Mutating an antibody Fv against YbeY

The target is the rRNA maturation RNase YbeY from Candidatus Chisholmbacteria, possibly just one domain of it.

Target sequence: MVKIVIRAEARFPVNRDRVRGAVGKVVDEYGVKEAVVNVIVVGKRQMAKLNRQWLGREGATDVLSFPLEDVESRESSQAGFVYPPDLPLMLGDVVVCWPEAIKQAAERNVLVDDEVAMLVEHGLRHLLGEHHD

Starting Fv, numbered sequentially along each chain: VH: QVQLQQPGAELVKPGASVKLSCKASGYTFTSYDMNWVKQRPGQGLEWIGNIILREDIINYNERFKSKATLTVDTSSSTAYMQLSSLTSDDSAVYYCARDGFGGRADDYWGQGTLVTVSA VL: EIVMTQAAPSVPVTPGESVSISCRSSKSLVDFRDLNQLYWFLQRPGQSPQLLIYRASNRYSGVPDRFSGSGSGTAFTLRISRVEAEDVGVYYCLQGLDFPFTFGAGTKLELK

Backbone model:
Amino acid sequence: MVKIVIRAEARFPVNRDRVRGAVGKVVDEYGVKEAVVNVIVVGKRQMAKLNRQWLGREGATDVLSFPLEDVESRESSQAGFVYPPDLPLMLGDVVVCWPEAIKQAAERNVLVDDEVAMLVEHGLRHLLGEHHD
Amino acid sequence: QVQLQQPGAELVKPGASVKLSCKASGYTFTSYDMNWVKQRPGQGLEWIGNIILREDIINYNERFKSKATLTVDTSSSTAYMQLSSLTSDDSAVYYCARDGFGGRADDYWGQGTLVTVSA
Amino acid sequence: EIVMTQAAPSVPVTPGESVSISCRSSKSLVDFRDLNQLYWFLQRPGQSPQLLIYRASNRYSGVPDRFSGSGSGTAFTLRISRVEAEDVGVYYCLQGLDFPFTFGAGTKLELK
Repeated sequence: MVKIVIRAEARFPVNRDRVRGAVGKVVDEYGVKEAVVNVIVVGKRQMAKLNRQWLGREGATDVLSFPLEDVESRESSQAGFVYPPDLPLMLGDVVVCWPEAIKQAAERNVLVDDEVAMLVEHGLRHLLGEHHD
Repeated sequence: QVQLQQPGAELVKPGASVKLSCKASGYTFTSYDMNWVKQRPGQGLEWIGNIILREDIINYNERFKSKATLTVDTSSSTAYMQLSSLTSDDSAVYYCARDGFGGRADDYWGQGTLVTVSA
Repeated sequence: EIVMTQAAPSVPVTPGESVSISCRSSKSLVDFRDLNQLYWFLQRPGQSPQLLIYRASNRYSGVPDRFSGSGSGTAFTLRISRVEAEDVGVYYCLQGLDFPFTFGAGTKLELK
């Protein structure tokens, strides 16, 4: 079972079912059966603070990923030890900047809900070890 | 198994520069941050800076910004730190350390390079 | 810059005793996820530092269960139950919340 926790202030009208669908799609693609994913939707000021604090980069960006567990170490079990298959993978957090999603949706001529879903998918793939695309 | 290989010692003259290496193996080099840490003899640890390889970002402790230059060669999985205008205050052990768990944990350390600045 | 304070520069101990090492930060280390970005390292004589505890209370792989971390916000404690000779060395706390990352000055654990 994949547990999805979505946190957003009321001023960000996130389509929660669309976000859950996006997470479900990616975890299915990676064959993950049990995981916990937090999706957090923030404004520009909070995103800029996180971007500076975690990357040393100025300004807001569209999406950030914050791993909780090292997926590579979990996959490479120690010699003679099989990682328990029913233990949930604590993936971490995907943080989406609502104002940047609106801007990008307009630039790409797509719905905001679809742009948010795409950013969630991108951030989640990054948590699962896809880091160069 | 994760390894960070550093040369054991460097003897250098005041005013010169030195380029310290940290060769990584046993993991995906570009997926983890690389930190550099200074330790003077008998003293504590100071964070110099890091390279966030996934994002191609370099952060420096302001105290070292005019002293240290961090680079990487991804084709050889090697991180480098160049120290410039060396003085006796630069005599120390210099560690590289990999960041796990989202770039914060420093879960693997090299054995350190002892830099001795001697006239 | 966040200042990390380890008030005790050394702690003498007899093997078999339990000890606590304190670390304080000048600012709360709680991140936006409510996780404490506080890390504990041991440096044994002549060795590189090694990670013991991450995010205040989680034991790193291979670390004996006699090591435990606690605390939140600005005050943190590393507890070592039934100290062994191999536990001798210098213990450092590190904050990983804000750049530049900063270490405490270290607390040396010495056998009496």

All structures and binding changes here are computer predictions, not laboratory measurements.

1. Q: Heavy-chain R54 (CDR-H2) rests on target H126 and H131, heavy-chain E55 touches target L55 and salt-bridges R57, and light-chain Q37 grazes target W54. Should I worry about heavy-chain R54Y and E55Q with light-chain Q37Y? A: Yes, binding is predicted to worsen greatly. The mutant has no reliable placement, so new contacts are unknown. Removing both CDR-H2 charges may contribute.

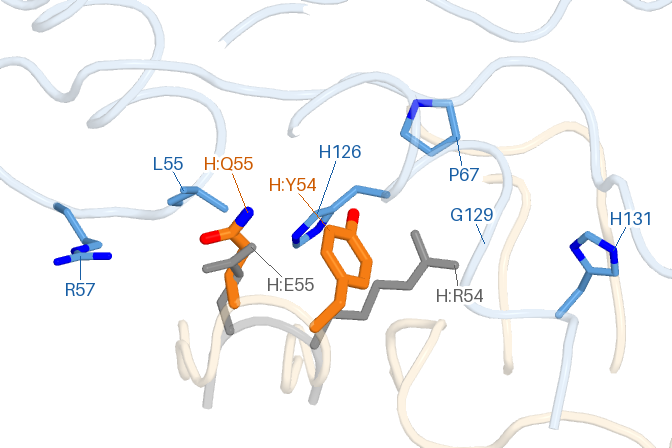
Heavy-chain R54Y and E55Q near target L55, R57, H126 and H131, with old side chains gray, new ones orange and target residues blue. Each close-up shows one of several predicted models, with close polar atoms joined by dashes; a bond that most other predictions lack is treated as absent in the text.

2. Q: Heavy-chain S31 (CDR-H1) hydrogen-bonds to target H131, while heavy-chain G100 (CDR-H3) has no steady contact. With S31R and G100Y, is binding tightened or loosened? A: Tightened, by the prediction, and this becomes the best design so far. Y100 lies against target P67, E69 and D70 and hydrogen-bonds to the E69 backbone, whereas R31 only brushes target E72, G129 and E130. The tyrosine probably covers surface that glycine left bare, outweighing the lost salt bridge between heavy-chain R98 and target D70, though neither mutation is tested alone.

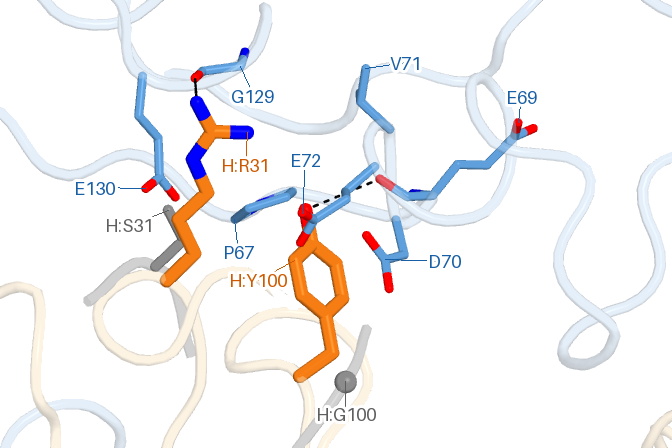
Heavy-chain G100Y and S31R with target P67, E69, D70, E72 and E130.

3. Q: Heavy-chain R54 touches target H126, heavy-chain E55 touches target L55, and light-chain D34 has no steady partner. Are heavy-chain R54Y and E55K with light-chain D34G deleterious? A: Yes, they are predicted to be. Y54 hydrogen-bonds to target E130, but K55 brings a positive charge near target R57. The pose shifts, and heavy-chain T28 and Y32 lose hydrogen bonds to target E72 and D70. Charge repulsion is one plausible cause.

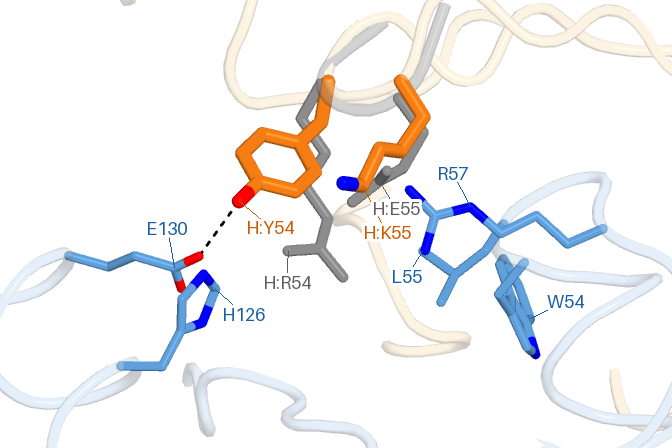
Heavy-chain E55K and R54Y near target L55, R57, H126 and E130, with the old binder laid onto the new pose.

4. Q: Heavy-chain R31 skims target E72, G129 and E130, while heavy-chain D99 and G103 in CDR-H3 have no steady contacts. How would R31S, D99L and G103N change engagement? A: They weaken predicted engagement sharply. N103 meets target L68, S31 just reaches target E130, and L99 finds no partner. The pose moves, separating heavy-chain Y100 from target E69 and heavy-chain R54 from target H126, which may account for the decline.

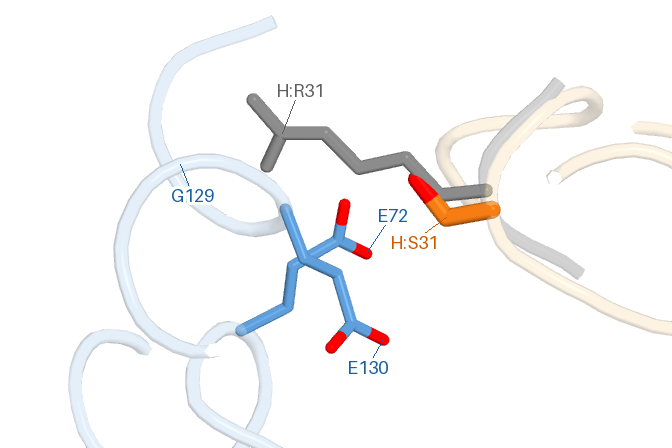
Heavy-chain R31S with target E72, G129 and E130.

5. Q: Heavy-chain Y32 hydrogen-bonds to target D70, heavy-chain Y100 covers target P67, E69 and D70, and light-chain S61 (CDR-L2) sits against target A79 and G80. Should I expect heavy-chain Y32T and Y100W with light-chain S61D to boost binding? A: No, expect a steep decline, with no trustworthy pose. Threonine is shorter than tyrosine, tryptophan is bulkier and aspartate adds charge, so any of three existing contacts could be spoiled.

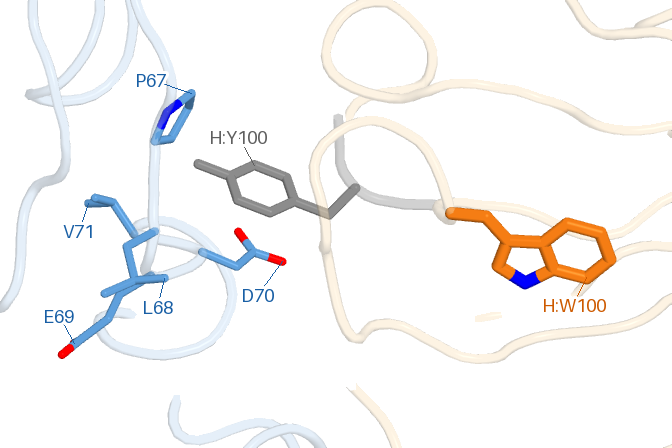
Heavy-chain Y100W near target P67 to V71, with the mutant laid onto the earlier design's pose.

6. Q: Heavy-chain D99, G103 and D106, all in CDR-H3, make no steady target contact. Should I worry about D99L, G103N and D106I? A: No, predicted binding improves greatly, making this the best design so far, with R31 and Y100 retained. N103 settles against target F81, while L99 and I106 have no steady partners. Contacts alone hardly explain the gain. Shedding two negative charges may suit the acidic target loop around E69 and D70, or reshape CDR-H3. Mutant 4 shares D99L and G103N, so the difference lies in adding I106, keeping R31, or both.

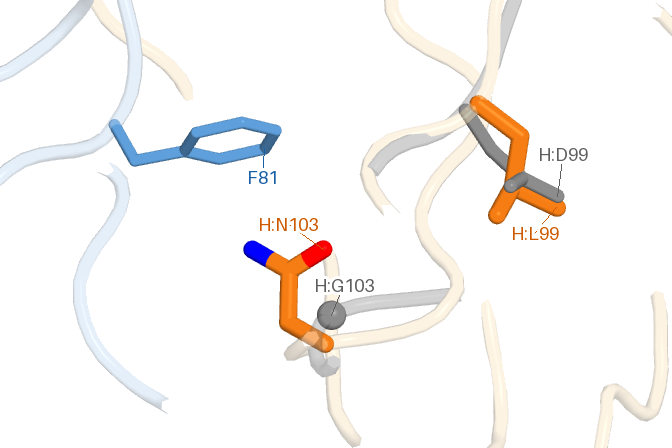
Heavy-chain G103N and D99L with target F81.

7. Q: Heavy-chain Y32 contacts target D70 and E72, light-chain F32 (CDR-L1) nestles among target I40, L50, W54, F66 and D93, and light-chain R59 grazes target V82. With heavy-chain Y32D and light-chain F32W and R59L, is binding tightened or loosened? A: Loosened considerably, in the prediction. D32 and L59 hold no steady contacts, and W32 trades target W54 for V95. Heavy-chain Y100 also loses target E69. Replacing a hydrogen-bonding ring with aspartate beside acidic target residues is a likely liability.

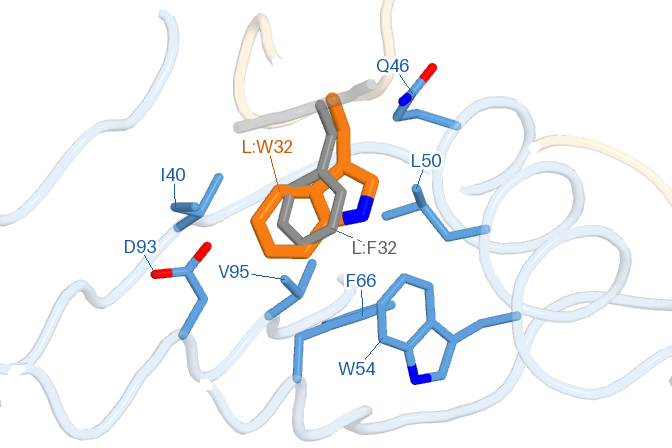
Light-chain F32W among target I40, L50, W54, F66, D93 and V95.

8. Q: Heavy-chain R54 now touches target H126 and salt-bridges E130, heavy-chain D107 meets target F81, and light-chain Y60 lies on target G80 and F81. Are heavy-chain R54W and D107Q with light-chain Y60L deleterious? A: Yes, strongly so in the model. W54 keeps target H126 but cannot form the salt bridge. Q107 adds a hydrogen bond to the target A79 backbone, and L60 keeps the tyrosine's partners. The missing charge pair may matter, as may backbone hydrogen bonds lost at target E69 and V82.

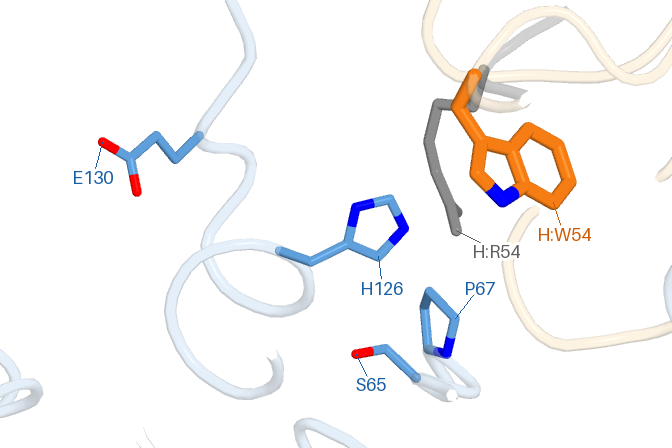
Heavy-chain R54W with target S65, P67, H126 and E130.

9. Q: Heavy-chain R31 now salt-bridges target E72 and touches D133, while light-chain D98 (CDR-L3) hydrogen-bonds to target Q53. How would heavy-chain R31S and light-chain D98E change engagement? A: They leave predicted engagement about unchanged, and neither is carried forward. S31 loses the arginine's contacts, while E98 keeps the bond to target Q53. The salt bridge seems dispensable in this design, unless the glutamate compensates.

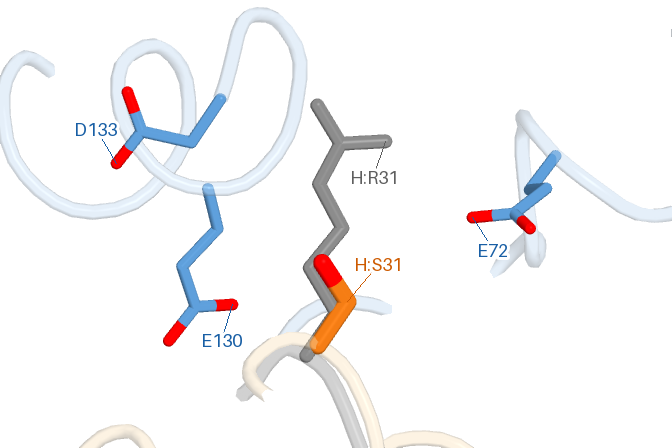
Heavy-chain R31S with target E72, E130 and D133.

10. Q: Heavy-chain R31 contacts target E72 and D133, and heavy-chain I106 has no steady partner. Should I expect R31S with I106E to boost binding? A: No, expect a large decline, and the model cannot settle on a pose. Since mutant 9 tolerates R31S, suspicion falls on I106E. Both acids seen at this position accompany poorer predictions than isoleucine, suggesting an indirect effect on loop shape or charge.

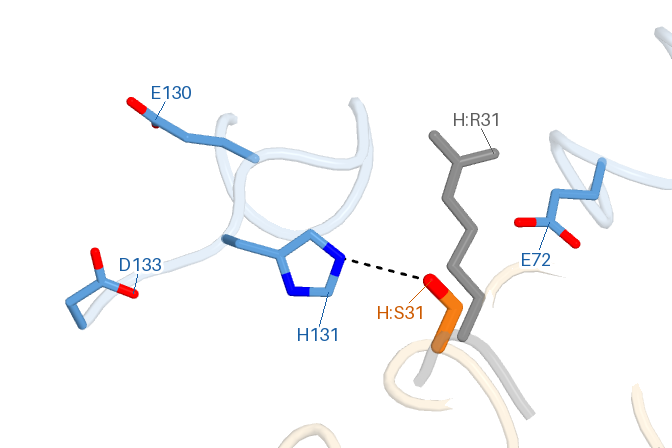
Heavy-chain R31S near target E72, E130, H131 and D133.

11. Q: Heavy-chain I52 touches target L55, heavy-chain F101 spans target W54, L55 and P67, and light-chain F32 occupies the patch around target I40, L50, W54 and F66. Should I worry about heavy-chain I52P and F101P with light-chain F32V? A: Yes, binding is predicted to be much worse. P52 loses contact, P101 only grazes target W54, and V32 turns to target Q46, L50 and the R7 backbone. Smaller side chains probably leave the hydrophobic surface poorly covered, and prolines may distort the loops.

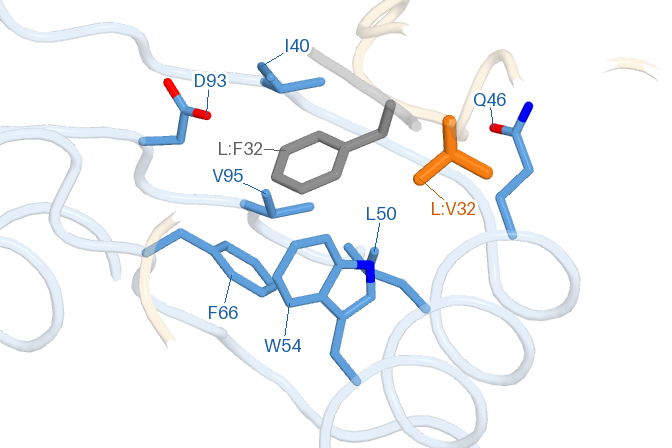
Light-chain F32V among target I40, Q46, L50, W54 and F66.

12. Q: Light-chain D31 brushes target W54, light-chain Y60 lies on target G80 and F81, and light-chain L97 touches target Q53. With D31M, Y60L and L97Y, is binding tightened or loosened? A: Markedly loosened, the model suggests. M31 meets target Q53 and W54, Y97 hydrogen-bonds to target Q53, and L60 keeps its neighbours. However, light-chain F32 loses target W54 and D93, and light-chain R33 loses its bond to the target F66 backbone. The added bulk may displace CDR-L1, although Y60L also appears in unfavorable mutant 8.

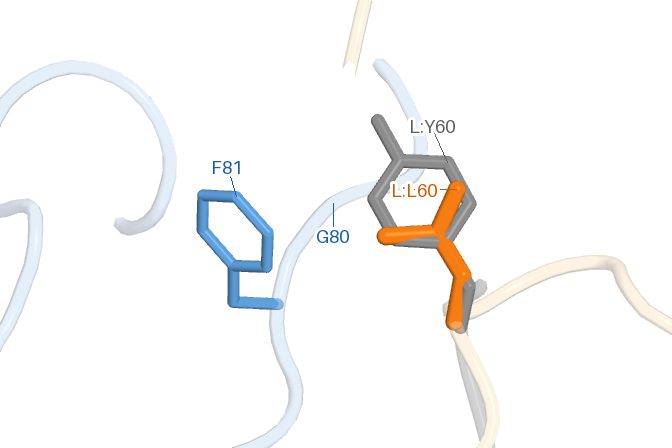
Light-chain Y60L with target G80 and F81.

13. Q: Heavy-chain Y100 now lies along target P67 to D70 and F81, hydrogen-bonding to the L68, E69 and D70 backbone, while light-chain Y60 rests on target G80 and F81. Are heavy-chain Y100R and light-chain Y60W deleterious? A: Yes, predicted binding falls. R100 salt-bridges target D70, hydrogen-bonds to S73 and still touches F81, and W60 keeps the same partners. Heavy-chain T28 loses its bonds to target E72. A charge pair apparently cannot replace the tyrosine's fit along the backbone, though Y60W may share responsibility.

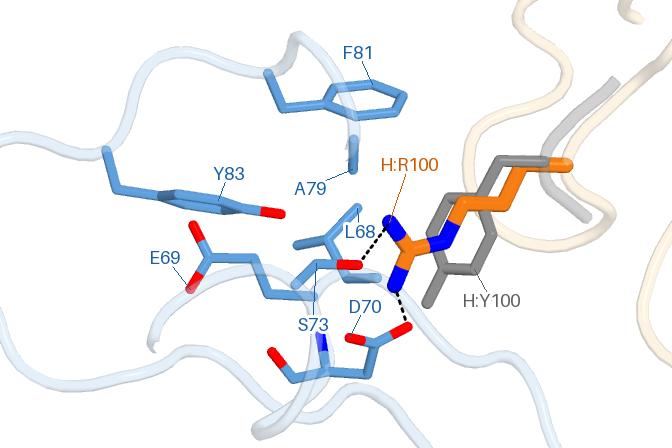
Heavy-chain Y100R with target L68, E69, D70, S73 and F81.

14. Q: Heavy-chain T28 hydrogen-bonds to target E72 through both backbone and side chain, and light-chain D98 bonds to target Q53. How would heavy-chain T28G and light-chain D98E change engagement? A: Predicted engagement stays about the same, so the best design so far stands. G28 retains the backbone bond, and E98 still reaches target Q53. The threonine hydroxyl seems to add little.

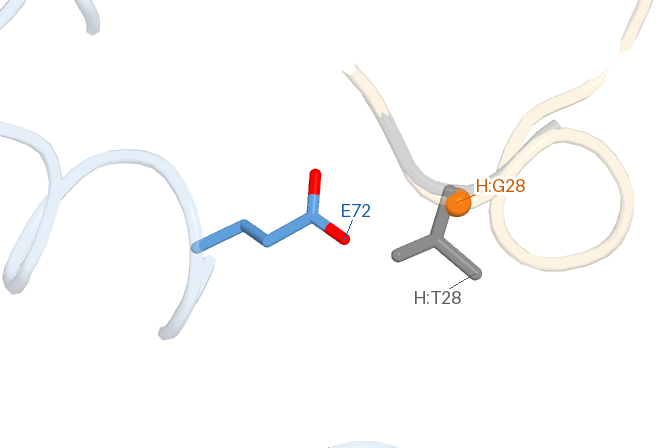
Heavy-chain T28G with target E72.

15. Q: Heavy-chain G102 skims target W54, P67 and L68. Light-chain R33 salt-bridges target D93 and hydrogen-bonds to the F66 and P67 backbone, and light-chain D98 bonds to target Q53. Should I expect heavy-chain G102S with light-chain R33N and D98H to boost binding? A: No, expect a major decline. S102 gains a bond to the target L68 backbone, but N33 and H98 only graze target D93 and Q53, respectively. Asparagine lacks arginine's reach and charge, making that lost network the likeliest cause.

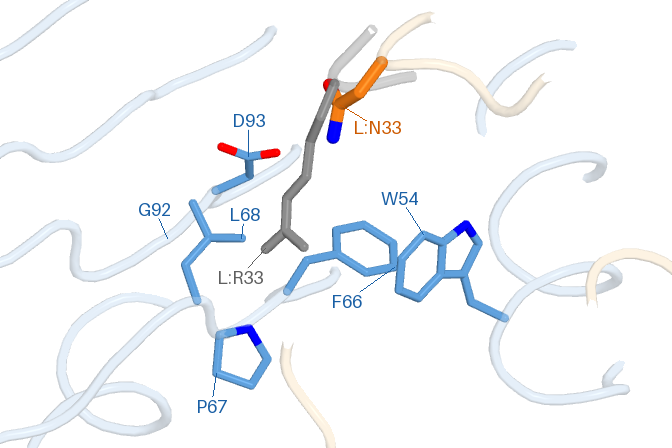
Light-chain R33N with target F66, P67, L68 and D93.

16. Q: Heavy-chain I52 touches target L55, and light-chain Y54, a framework residue, leans on target F81 and hydrogen-bonds to the V82 backbone. Should I worry about heavy-chain I52V with light-chain Y54S? A: Yes, binding is predicted to worsen. V52 hardly reaches target L55, and S54 keeps target F81 but loses the hydrogen bond. Both replacements are probably too short.

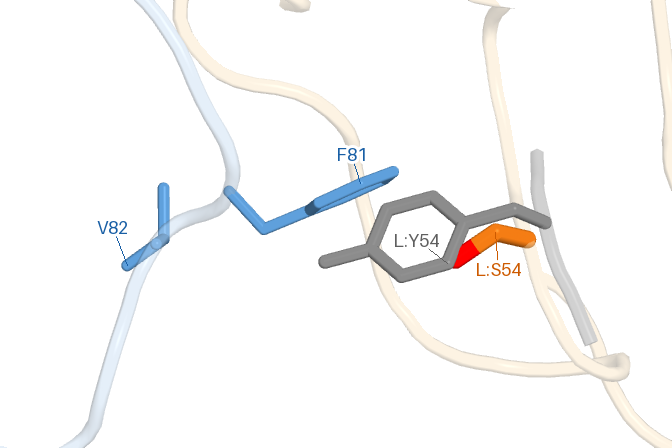
Light-chain Y54S with target F81 and V82.

17. Q: Heavy-chain R54 contacts target H126 and salt-bridges E130, and heavy-chain N103 rests on target F81. With R54Y and N103G, is binding tightened or loosened? A: Loosened substantially, by the prediction. Y54 touches both of the arginine's partners and bonds to the target H126 backbone, but forms no salt bridge. G103 leaves target F81 and merely brushes P67 and L68. Either loss could matter: every mutant with an aromatic at heavy-chain 54 fares worse, but each carries other mutations.

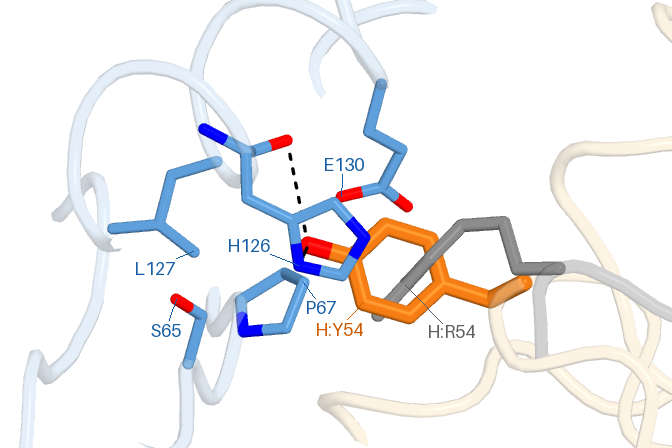
Heavy-chain R54Y with target P67, H126, L127 and E130.

The best design overall is mutant 6, carrying heavy-chain S31R, D99L, G100Y, G103N and D106I. Its interface is modelled with confidence, and it is predicted to bind far better than the starting Fv.

Final sequence: VH: QVQLQQPGAELVKPGASVKLSCKASGYTFTRYDMNWVKQRPGQGLEWIGNIILREDIINYNERFKSKATLTVDTSSSTAYMQLSSLTSDDSAVYYCARLYFGNRAIDYWGQGTLVTVSA VL: EIVMTQAAPSVPVTPGESVSISCRSSKSLVDFRDLNQLYWFLQRPGQSPQLLIYRASNRYSGVPDRFSGSGSGTAFTLRISRVEAEDVGVYYCLQGLDFPFTFGAGTKLELK

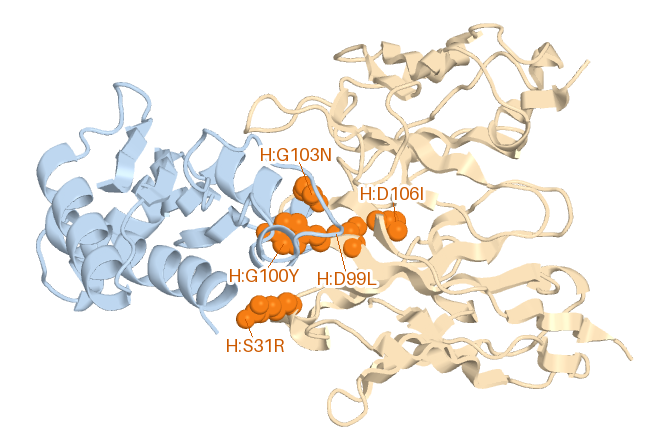
The final complex, with the target pale blue, the binder pale orange and side chains that differ from the start as orange spheres.

What does this target want from a binder? Judging from grouped mutations, the predictions favor tyrosines at heavy-chain 100 and 32, laying rings and hydrogen bonds along the target loop around D70. They favor hydrophobic cover for the surface around target W54, L55 and F66, from light-chain F32 and heavy-chain F101 and I52. Target F81 is met by heavy-chain N103 and light-chain Y54 and Y60. Arginines at light-chain 33 and heavy-chain 54 suit target D93 and E130, and isoleucine is preferred to an acid at heavy-chain 106 despite making no steady contact.

Heavy-chain 28 and 31 appear more forgiving, and light-chain 98 accepts either acid. The predictions argue against an acid at heavy-chain 32, a positive charge beside target R57, shrinking the hydrophobic anchors, or adding bulk where side chains already fit.